Interface mutations in a minibinder against a DUF1353 protein

Target, a bacterial DUF1353 domain-containing protein: MIKLYAPDSYVAASAAVRCQVVNGCGPGGWKVDLIPDTMWGLSVAPACDIHDWMYATGQTIADKDEADRTFLNNVLRLIDGADGWFNQLWLVKKLRRLRAREYYEAVHLFGGPAFWAGKNPDTHLIAACEASARA

Starting minibinder, 66 residues: QIHNAVKLYRQYLKESKEKLKTAGPEERKAILDKLRSRREKSDEVVKNPDAYNEANKPNFREIEVQ

A model of the two together, with the target as the first chain:
């Protein structure tokens, strides 16, 4: 049993509402698409779902930074807590942790369009957030 | 959305590697310093994954997943 961190709003939401908001880590909202949401067979979709929710509901750059950091922590929890001898091999965990870092860096640097999509911040705020993420 | 960000990140790394082939000393240092800074941030989290959660415990609820 693995515990992940999630905001109260995600916990309070019904499964139907969550499903409408989140698409997992993969493109196009594939429900059974394990290849984009997996790390050598380990699914990180639960962490991706929470991250998608936090992006959809966030309002500020601080909310984005919190979402990205929480995503990394949740992926690391999934990696470290995964059942089975293969998942607990130190080399497997090491490679997955490197992939988790890559995913965190990616959303930190390039997640802005996804975070701001459908939100109406002024152009100045968007530029400042992108500059801060890349500095 | 995460996979799109990963694609762009990998492209960014590839472009940085190409720039290093022709960069002068100042540009090389700037590229390497930025890459190192990001590495150091993630090293901190990986070293103690629960440290972030303890610092931010009031803002989160733990949920069980399969």
């Amino acid at each position: 049993m693995i515990k992940l961190y999630a905001p109260d709003s995600y916990v309070a939401a019904s499964a139907a509402v969550r499903c409408q908001v989140v698409n997992g880590c993969g493109p196009g909202g594939w429900k059974v698409d394990l290849i984009p949401d997996t790390m050598w067979g380990l699914s990180v979709a639960p962490a991706c779902d929470i991250h998608d929710w936090m992006y959809a509901t966030g309002q500020t750059i601080a909310d984005k930074d919190e979402a990205d950091r929480t995503f990394l922590n949740n992926v690391l929890r999934l990696i470290d807590g995964a059942d089975g001898w293969f998942n607990q091999l130190w080399l497997v965990k090491k490679l997955r942790r490197l992939r988790a870092r890559e995913y965190y860096e990616a959303v930190h640097l390039f997640g802005g369009p996804a975070f701001w999509a459908g939100k109406n911040p002024d152009t100045h705020l968007i530029a400042a957030c992108e500059a801060s993420a890349r500095a | 959305q995460i996979h799109n960000a990963v694609k762009l990140y990998r492209q960014y790394l590839k472009e940085s590697k190409e720039k290093l082939k022709t960069a002068g000393p100042e540009e090389r240092k700037a590229i390497l310093d930025k890459l190192r800074s990001r590495r150091e941030k993630s090293d901190e989290v990986v070293k103690n994954p629960d440290a972030y959660n303890e610092a931010n415990k009031p803002n989160f609820r733990e949920i069980e997943v399969q």

The binder's first helix lies along target residues Glu102 to Phe110, and its second and third helices meet target Arg101 and the helical face from Arg69 to Arg77. Its C-terminal strand pairs with the target's N-terminal strand, Ile2 to Ala6. All structures here, and all judgments of stronger, weaker or unchanged binding, are computed rather than measured. Each variant is built on and compared with the reference, the best design so far.

The Arg38Lys, Arg39Lys variant is predicted to bind about as well as the start, which remains the reference. In the second helix, binder residue 38 loses target Leu109 and a hydrogen bond to the Ala133 backbone, while residue 39 still holds a positive charge near target Arg101. The lost contacts seem dispensable.

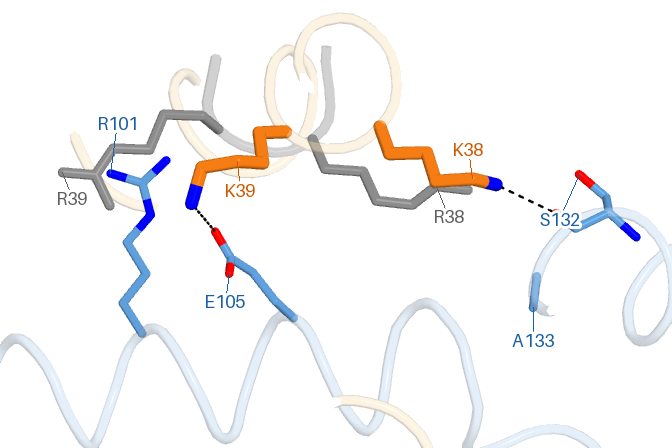
Arg38Lys and Arg39Lys, with old side chains gray, new ones orange, and target Arg101, Glu105, Ser132 and Ala133 blue. The close-ups each come from a single predicted structure, whose polar contacts are dashed; only those that persist from model to model count as bonds in the text.

After Tyr9Arg and Arg61Leu, the binder is expected to bind as before, and neither is kept. Binder Arg9 retains most of the tyrosine's neighbors, giving up target Leu109 for a salt bridge with Glu105. On the binder strand, Leu61 trades a salt bridge with target Asp8 for nonpolar contact with Val11. Gains and losses may cancel.

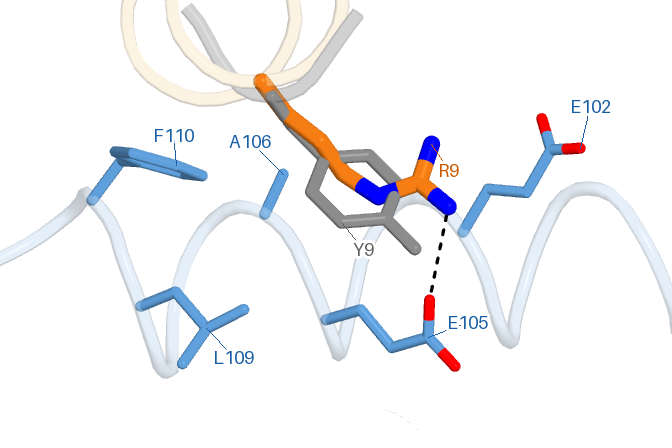
Tyr9Arg beside target Glu102, Glu105, Leu109 and Phe110.

Should Ser42Glu be made, predicted recognition of the target continues unaltered, so serine stays. The glutamate, in the second helix, still touches target Arg101 but also approaches Glu105, whose negative charge may offset any attraction.

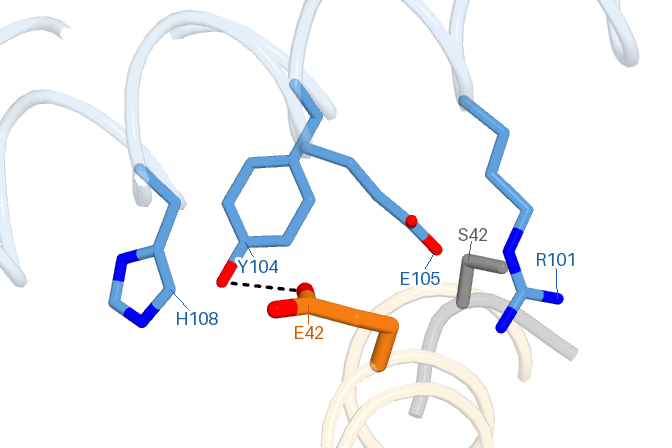
Ser42Glu near target Arg101 and Glu105.

The Phe60Ile variant looks, as modelled, neither better nor worse than the reference and is set aside. The smaller side chain, at the start of the binder strand, keeps target Tyr5, Ala6 and Glu66 but no longer reaches Met54 or Thr70. An aromatic ring appears optional here.

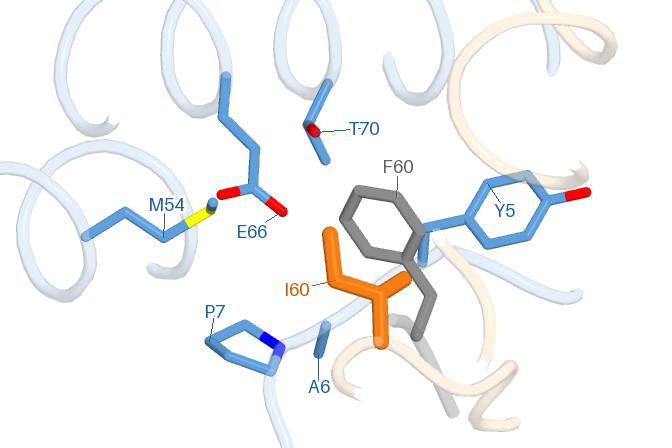
Phe60Ile among target Tyr5, Met54, Glu66 and Thr70.

The Val45Ile variant is predicted to bind better and becomes the reference. This second-helix side chain moves from target Arg69 and Leu72 to Leu76, and binder Arg38 gains a salt bridge with target Glu105. The extra carbon may bury more nonpolar surface or help seat the helix.

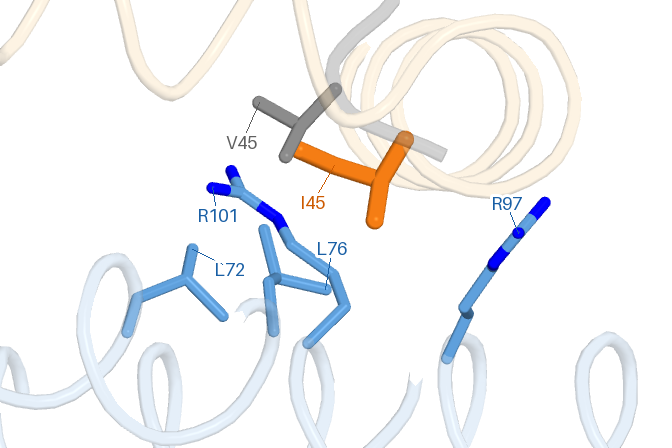
Val45Ile near target Leu72 and Leu76.

After Tyr9Phe, binding is expected to stay as before, and tyrosine is retained. Either ring rests against target Glu102, Glu105, Ala106, Leu109 and Phe110, suggesting that the hydroxyl adds little in this reference.

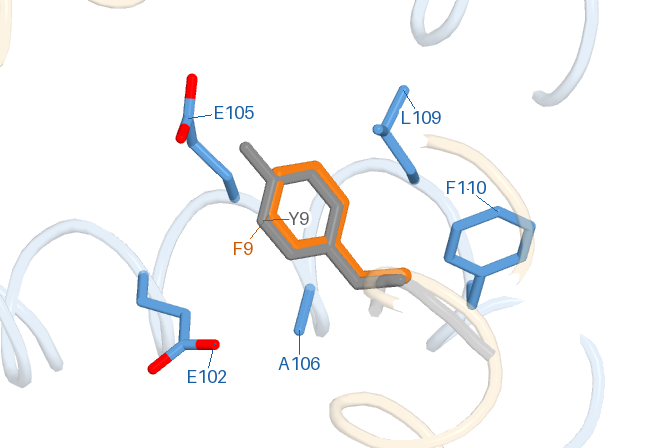
Tyr9Phe against target Glu105, Ala106, Leu109 and Phe110.

Should Tyr12Met and Ile45Gln be made, predicted recognition deteriorates, so both are dropped. Binder Met12, in the first helix, keeps target Phe110 and adds Leu109. Binder Gln45 leaves target Leu76 for Leu72 and a hydrogen bond to the Arg69 backbone. A polar amide among leucines is a plausible cost, although neither mutation is tested alone.

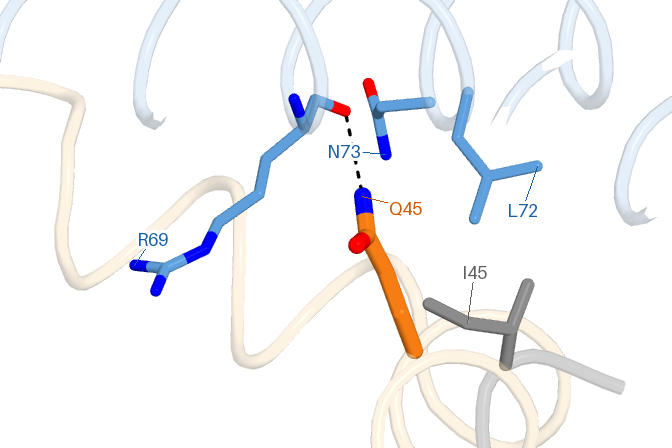
Ile45Gln near target Arg69, Leu72 and Asn73.

The Leu8Ala, Pro49Tyr variant looks like a worse binder in the predictions and is not kept. Binder Ala8 still touches target Phe110, with less surface to offer. Binder Tyr49 stays on target Leu76 and adds hydrogen bonds to Asp80 and the Arg77 backbone. These may not repay losing the leucine's bulk or the proline's rigidity in the loop before the third helix.

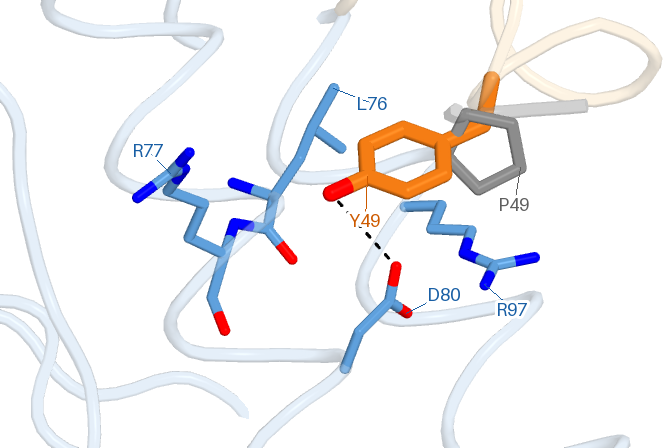
Pro49Tyr near target Leu76, Arg77 and Asp80.

The Asn56Tyr variant is predicted to bind worse, so asparagine stays. This third-helix position loses a backbone hydrogen bond to target Asn73, and the ring settles against Glu66. Second-helix contacts also change, so the bulkier residue may disturb how the helices sit.

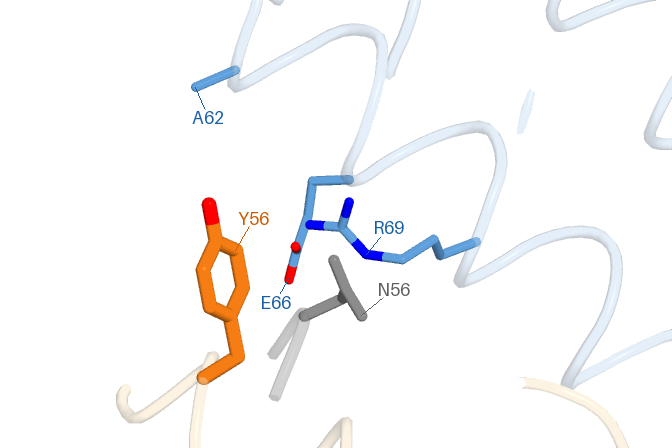
Asn56Tyr near target Glu66 and Arg69.

After Lys34Glu and Arg38Ile, the binder is expected to bind tighter, and both enter the reference. Binder residue 34 only grazes target Arg134 in either form, though the charges are now complementary. Binder Ile38 replaces a salt bridge to target Glu105 with packing against Glu105 and Leu109, while binder Arg39 takes over the bridge and Tyr9 hydrogen-bonds to the same glutamate. Either mutation could be responsible. Binder Ile45 also leaves target Leu76, so that contact seems inessential.

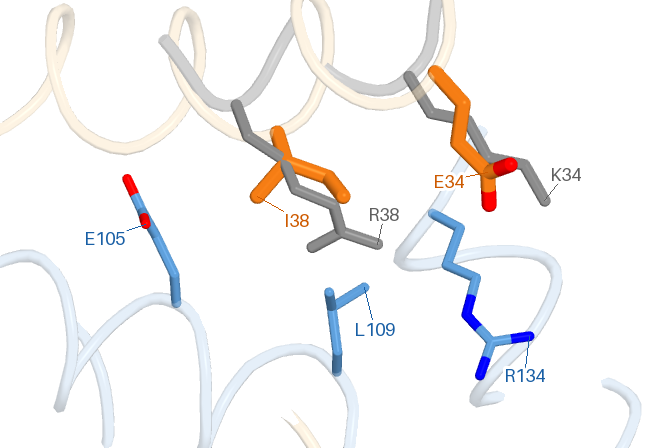
Arg38Ile and Lys34Glu with target Glu105, Leu109 and Arg134.

Should Asp50Met and Tyr52Phe be made, computed recognition deteriorates, and the reference stands. In the third helix, binder residue 50 loses its salt bridge with target Arg77 and its hydrogen bond to Asn73, while residue 52 loses its hydrogen bond to target Glu66. This patch seems to need polar partners, which neither replacement supplies.

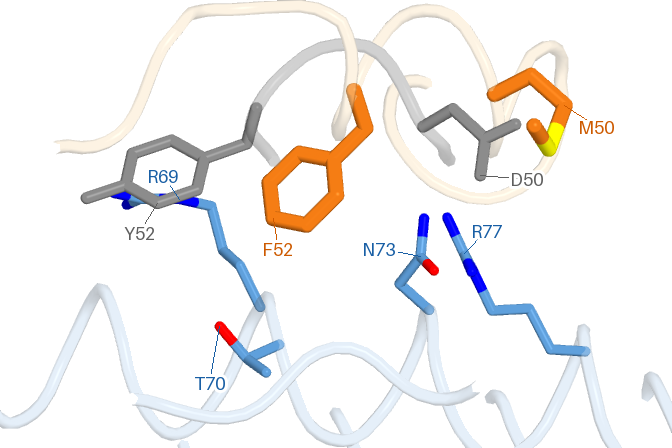
Tyr52Phe and Asp50Met with target Arg69, Thr70, Asn73 and Arg77.

The Ile63Arg, Glu64Asp variant looks worse than the reference when modelled and is discarded. Binder Arg63 preserves backbone pairing with target Leu4 but loses the isoleucine's contact with Tyr10. Binder Asp64 keeps target Met1 but falls short of Lys3. Side-chain fit along the strand therefore seems to matter even when the backbone stays paired.

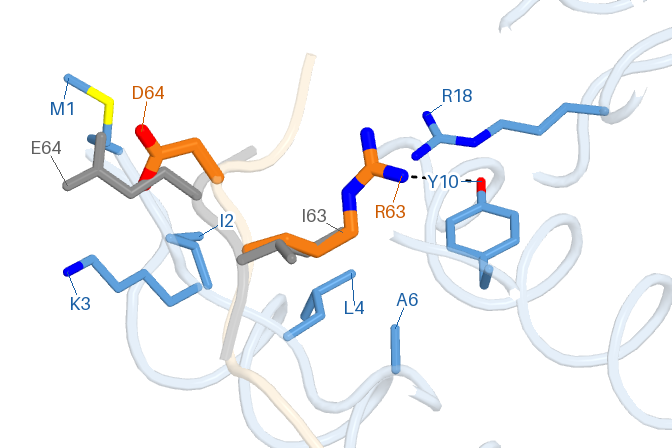
Ile63Arg and Glu64Asp along target Met1, Lys3, Leu4 and Tyr10.

The Gln1Phe, Tyr9Lys variant is predicted to bind far worse and is rejected. In the reference, binder Gln1 touches target Ala114 and binder Tyr9 covers the target helix from Glu102 to Phe110. The variant cannot be placed reliably on the target, so no new contacts explain the result. Losing the ring may hurt, but arginine is tolerated there in an earlier pair, and Phe1 may also be responsible.

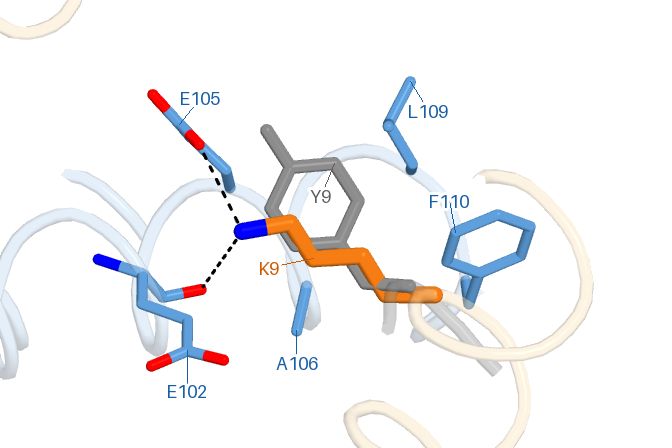
Tyr9Lys with target Glu102, Glu105, Leu109 and Phe110.

After Gln1Asn, the binder is expected to bind tighter, making this the new reference. The N-terminal glutamine rests on target Ala114, whereas the shorter asparagine only brushes Pro27 and Ala114. The contacts do not explain the gain.

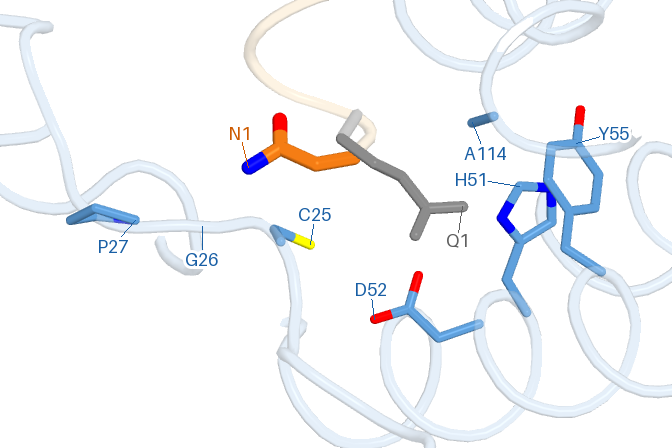
Gln1Asn near target Pro27, Asp52 and Ala114.

Should Arg61Lys be made, predicted recognition deteriorates sharply, so arginine stays. Lysine preserves the charge and the backbone bond to target Ala6, but loses both the Asp8 salt bridge and contact with Val11. Binder Ser42 also loses its hydrogen bond to target Arg101. The earlier leucine at least reaches target Val11, so the trouble may be a side chain that engages neither neighbor.

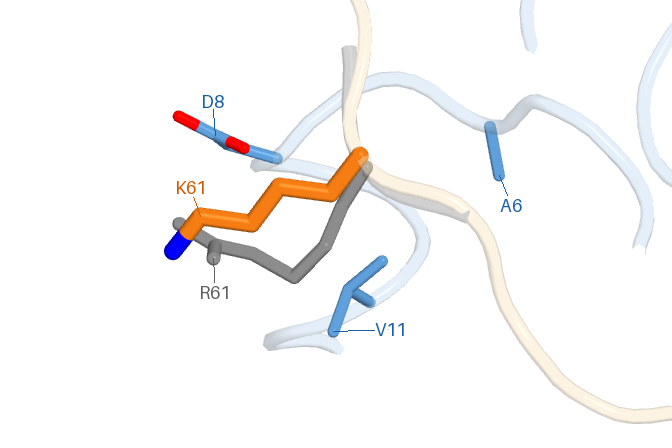
Arg61Lys beside target Ala6, Asp8 and Val11.

The Lys41Tyr, Arg61Leu variant looks like a worse binder in the model and is dropped. Binder Tyr41, in the second helix, removes a positive charge near target Arg69, hydrogen-bonds to Asp65 and Arg69, and reaches His108. Binder Leu61 touches target Asp8 and Val11 but cannot form the salt bridge. That loss may outweigh the additions, although the neutral result for Arg61Leu with Tyr9Arg leaves the cause uncertain.

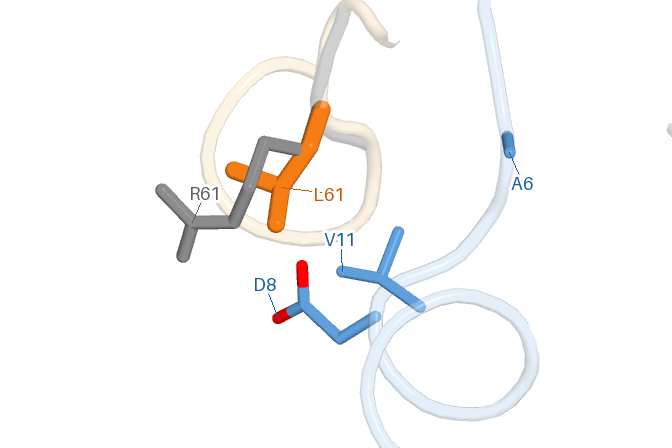
Arg61Leu beside target Ala6, Asp8 and Val11.

The Asn53His, Asn59Arg variant is predicted to bind about as well, leaving the reference unchanged. Binder His53, in the third helix, keeps the hydrogen bonds to target Thr70 and Asn73. Binder Arg59, in the loop before the strand, adds a salt bridge with target Glu66, with no evident net benefit.

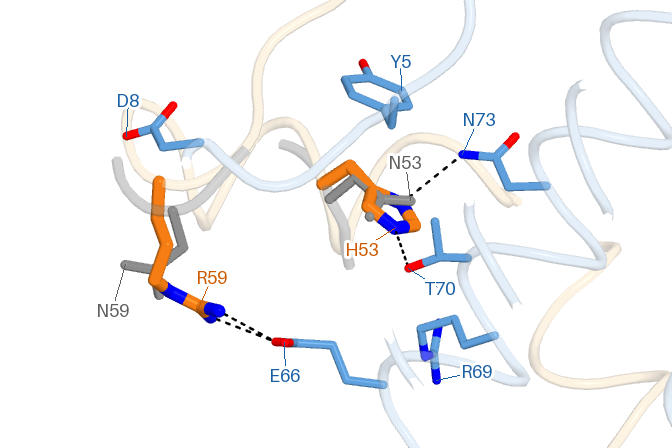
Asn53His and Asn59Arg with target Asp8, Glu66, Thr70 and Asn73.

After Glu64Asp alone, the binder is expected to bind far more loosely, and glutamate is retained. Aspartate again keeps target Met1 and loses Lys3, and binder Ser42 loses its hydrogen bond to target Arg101. Since charge is unchanged, reach probably matters. The contacts do not explain why the penalty is greater than when paired with Ile63Arg on an earlier reference.

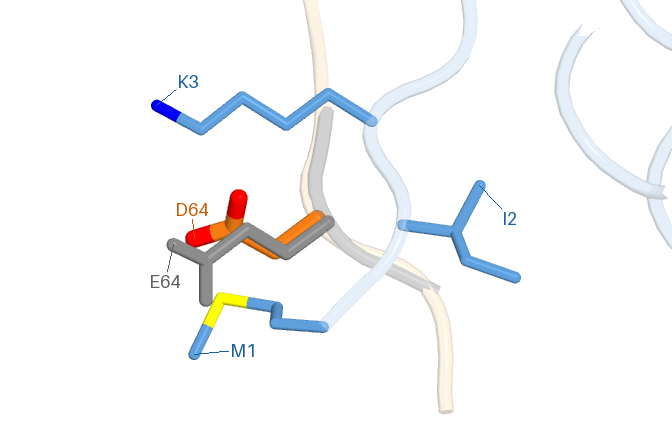
Glu64Asp beside target Met1, Ile2 and Lys3.

Should Ala5Leu and Asn59Arg be made, predicted recognition improves, and both are kept. Binder Leu5, in the first helix, gives up target Ala106 but sets a larger nonpolar group against Val107 and Phe110, while binder His3 gains a hydrogen bond to target Asp37. Binder Arg59 keeps its backbone bond with target Asp8 and again bridges to Glu66. Its neutral result with Asn53His points toward the leucine, but no variant isolates either mutation.

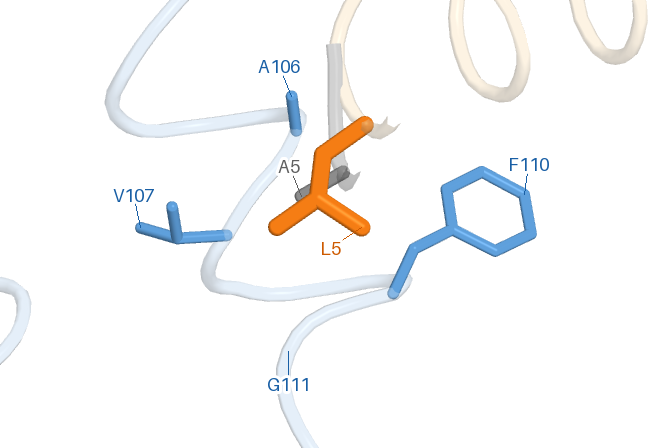
Ala5Leu against target Ala106, Val107 and Phe110.

The best design overall carries Gln1Asn, Ala5Leu, Lys34Glu, Arg38Ile, Val45Ile and Asn59Arg. It is predicted to bind far better than the start, with a confidently modelled interface.

Final sequence: NIHNLVKLYRQYLKESKEKLKTAGPEERKAILDELRSIREKSDEIVKNPDAYNEANKPRFREIEVQ

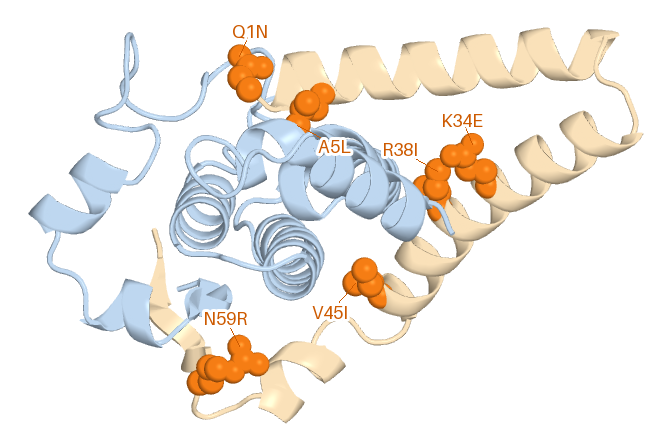
The final complex, with the target pale blue, the binder pale orange, and side chains that differ from the start as orange spheres.

On the binder helices, the predictions favor nonpolar side chains: Leu5 against target Val107 and Phe110, Ile38 against target Leu109, and Ile45 near target Leu72 and Tyr104. Of these, only Ile45 is tested alone. Either tyrosine or phenylalanine serves at binder position 9, and asparagine is favored over glutamine at position 1. The favored designs also complement the target's polar surface, with binder Glu34 facing target Arg134, binder Asp50 facing target Arg77, and binder Tyr52 and Arg59 facing target Glu66, though this evidence comes from paired mutations.

On the binder strand, the predictions most clearly favor Arg61, reaching target Asp8, and Glu64, reaching target Lys3. Even the like-charged replacements Arg61Lys and Glu64Asp are best avoided. The predictions also disfavor tyrosine at binder position 56 and, less certainly because each comes with another mutation, glutamine at 45, tyrosine at 49, arginine at 63 and lysine at 9.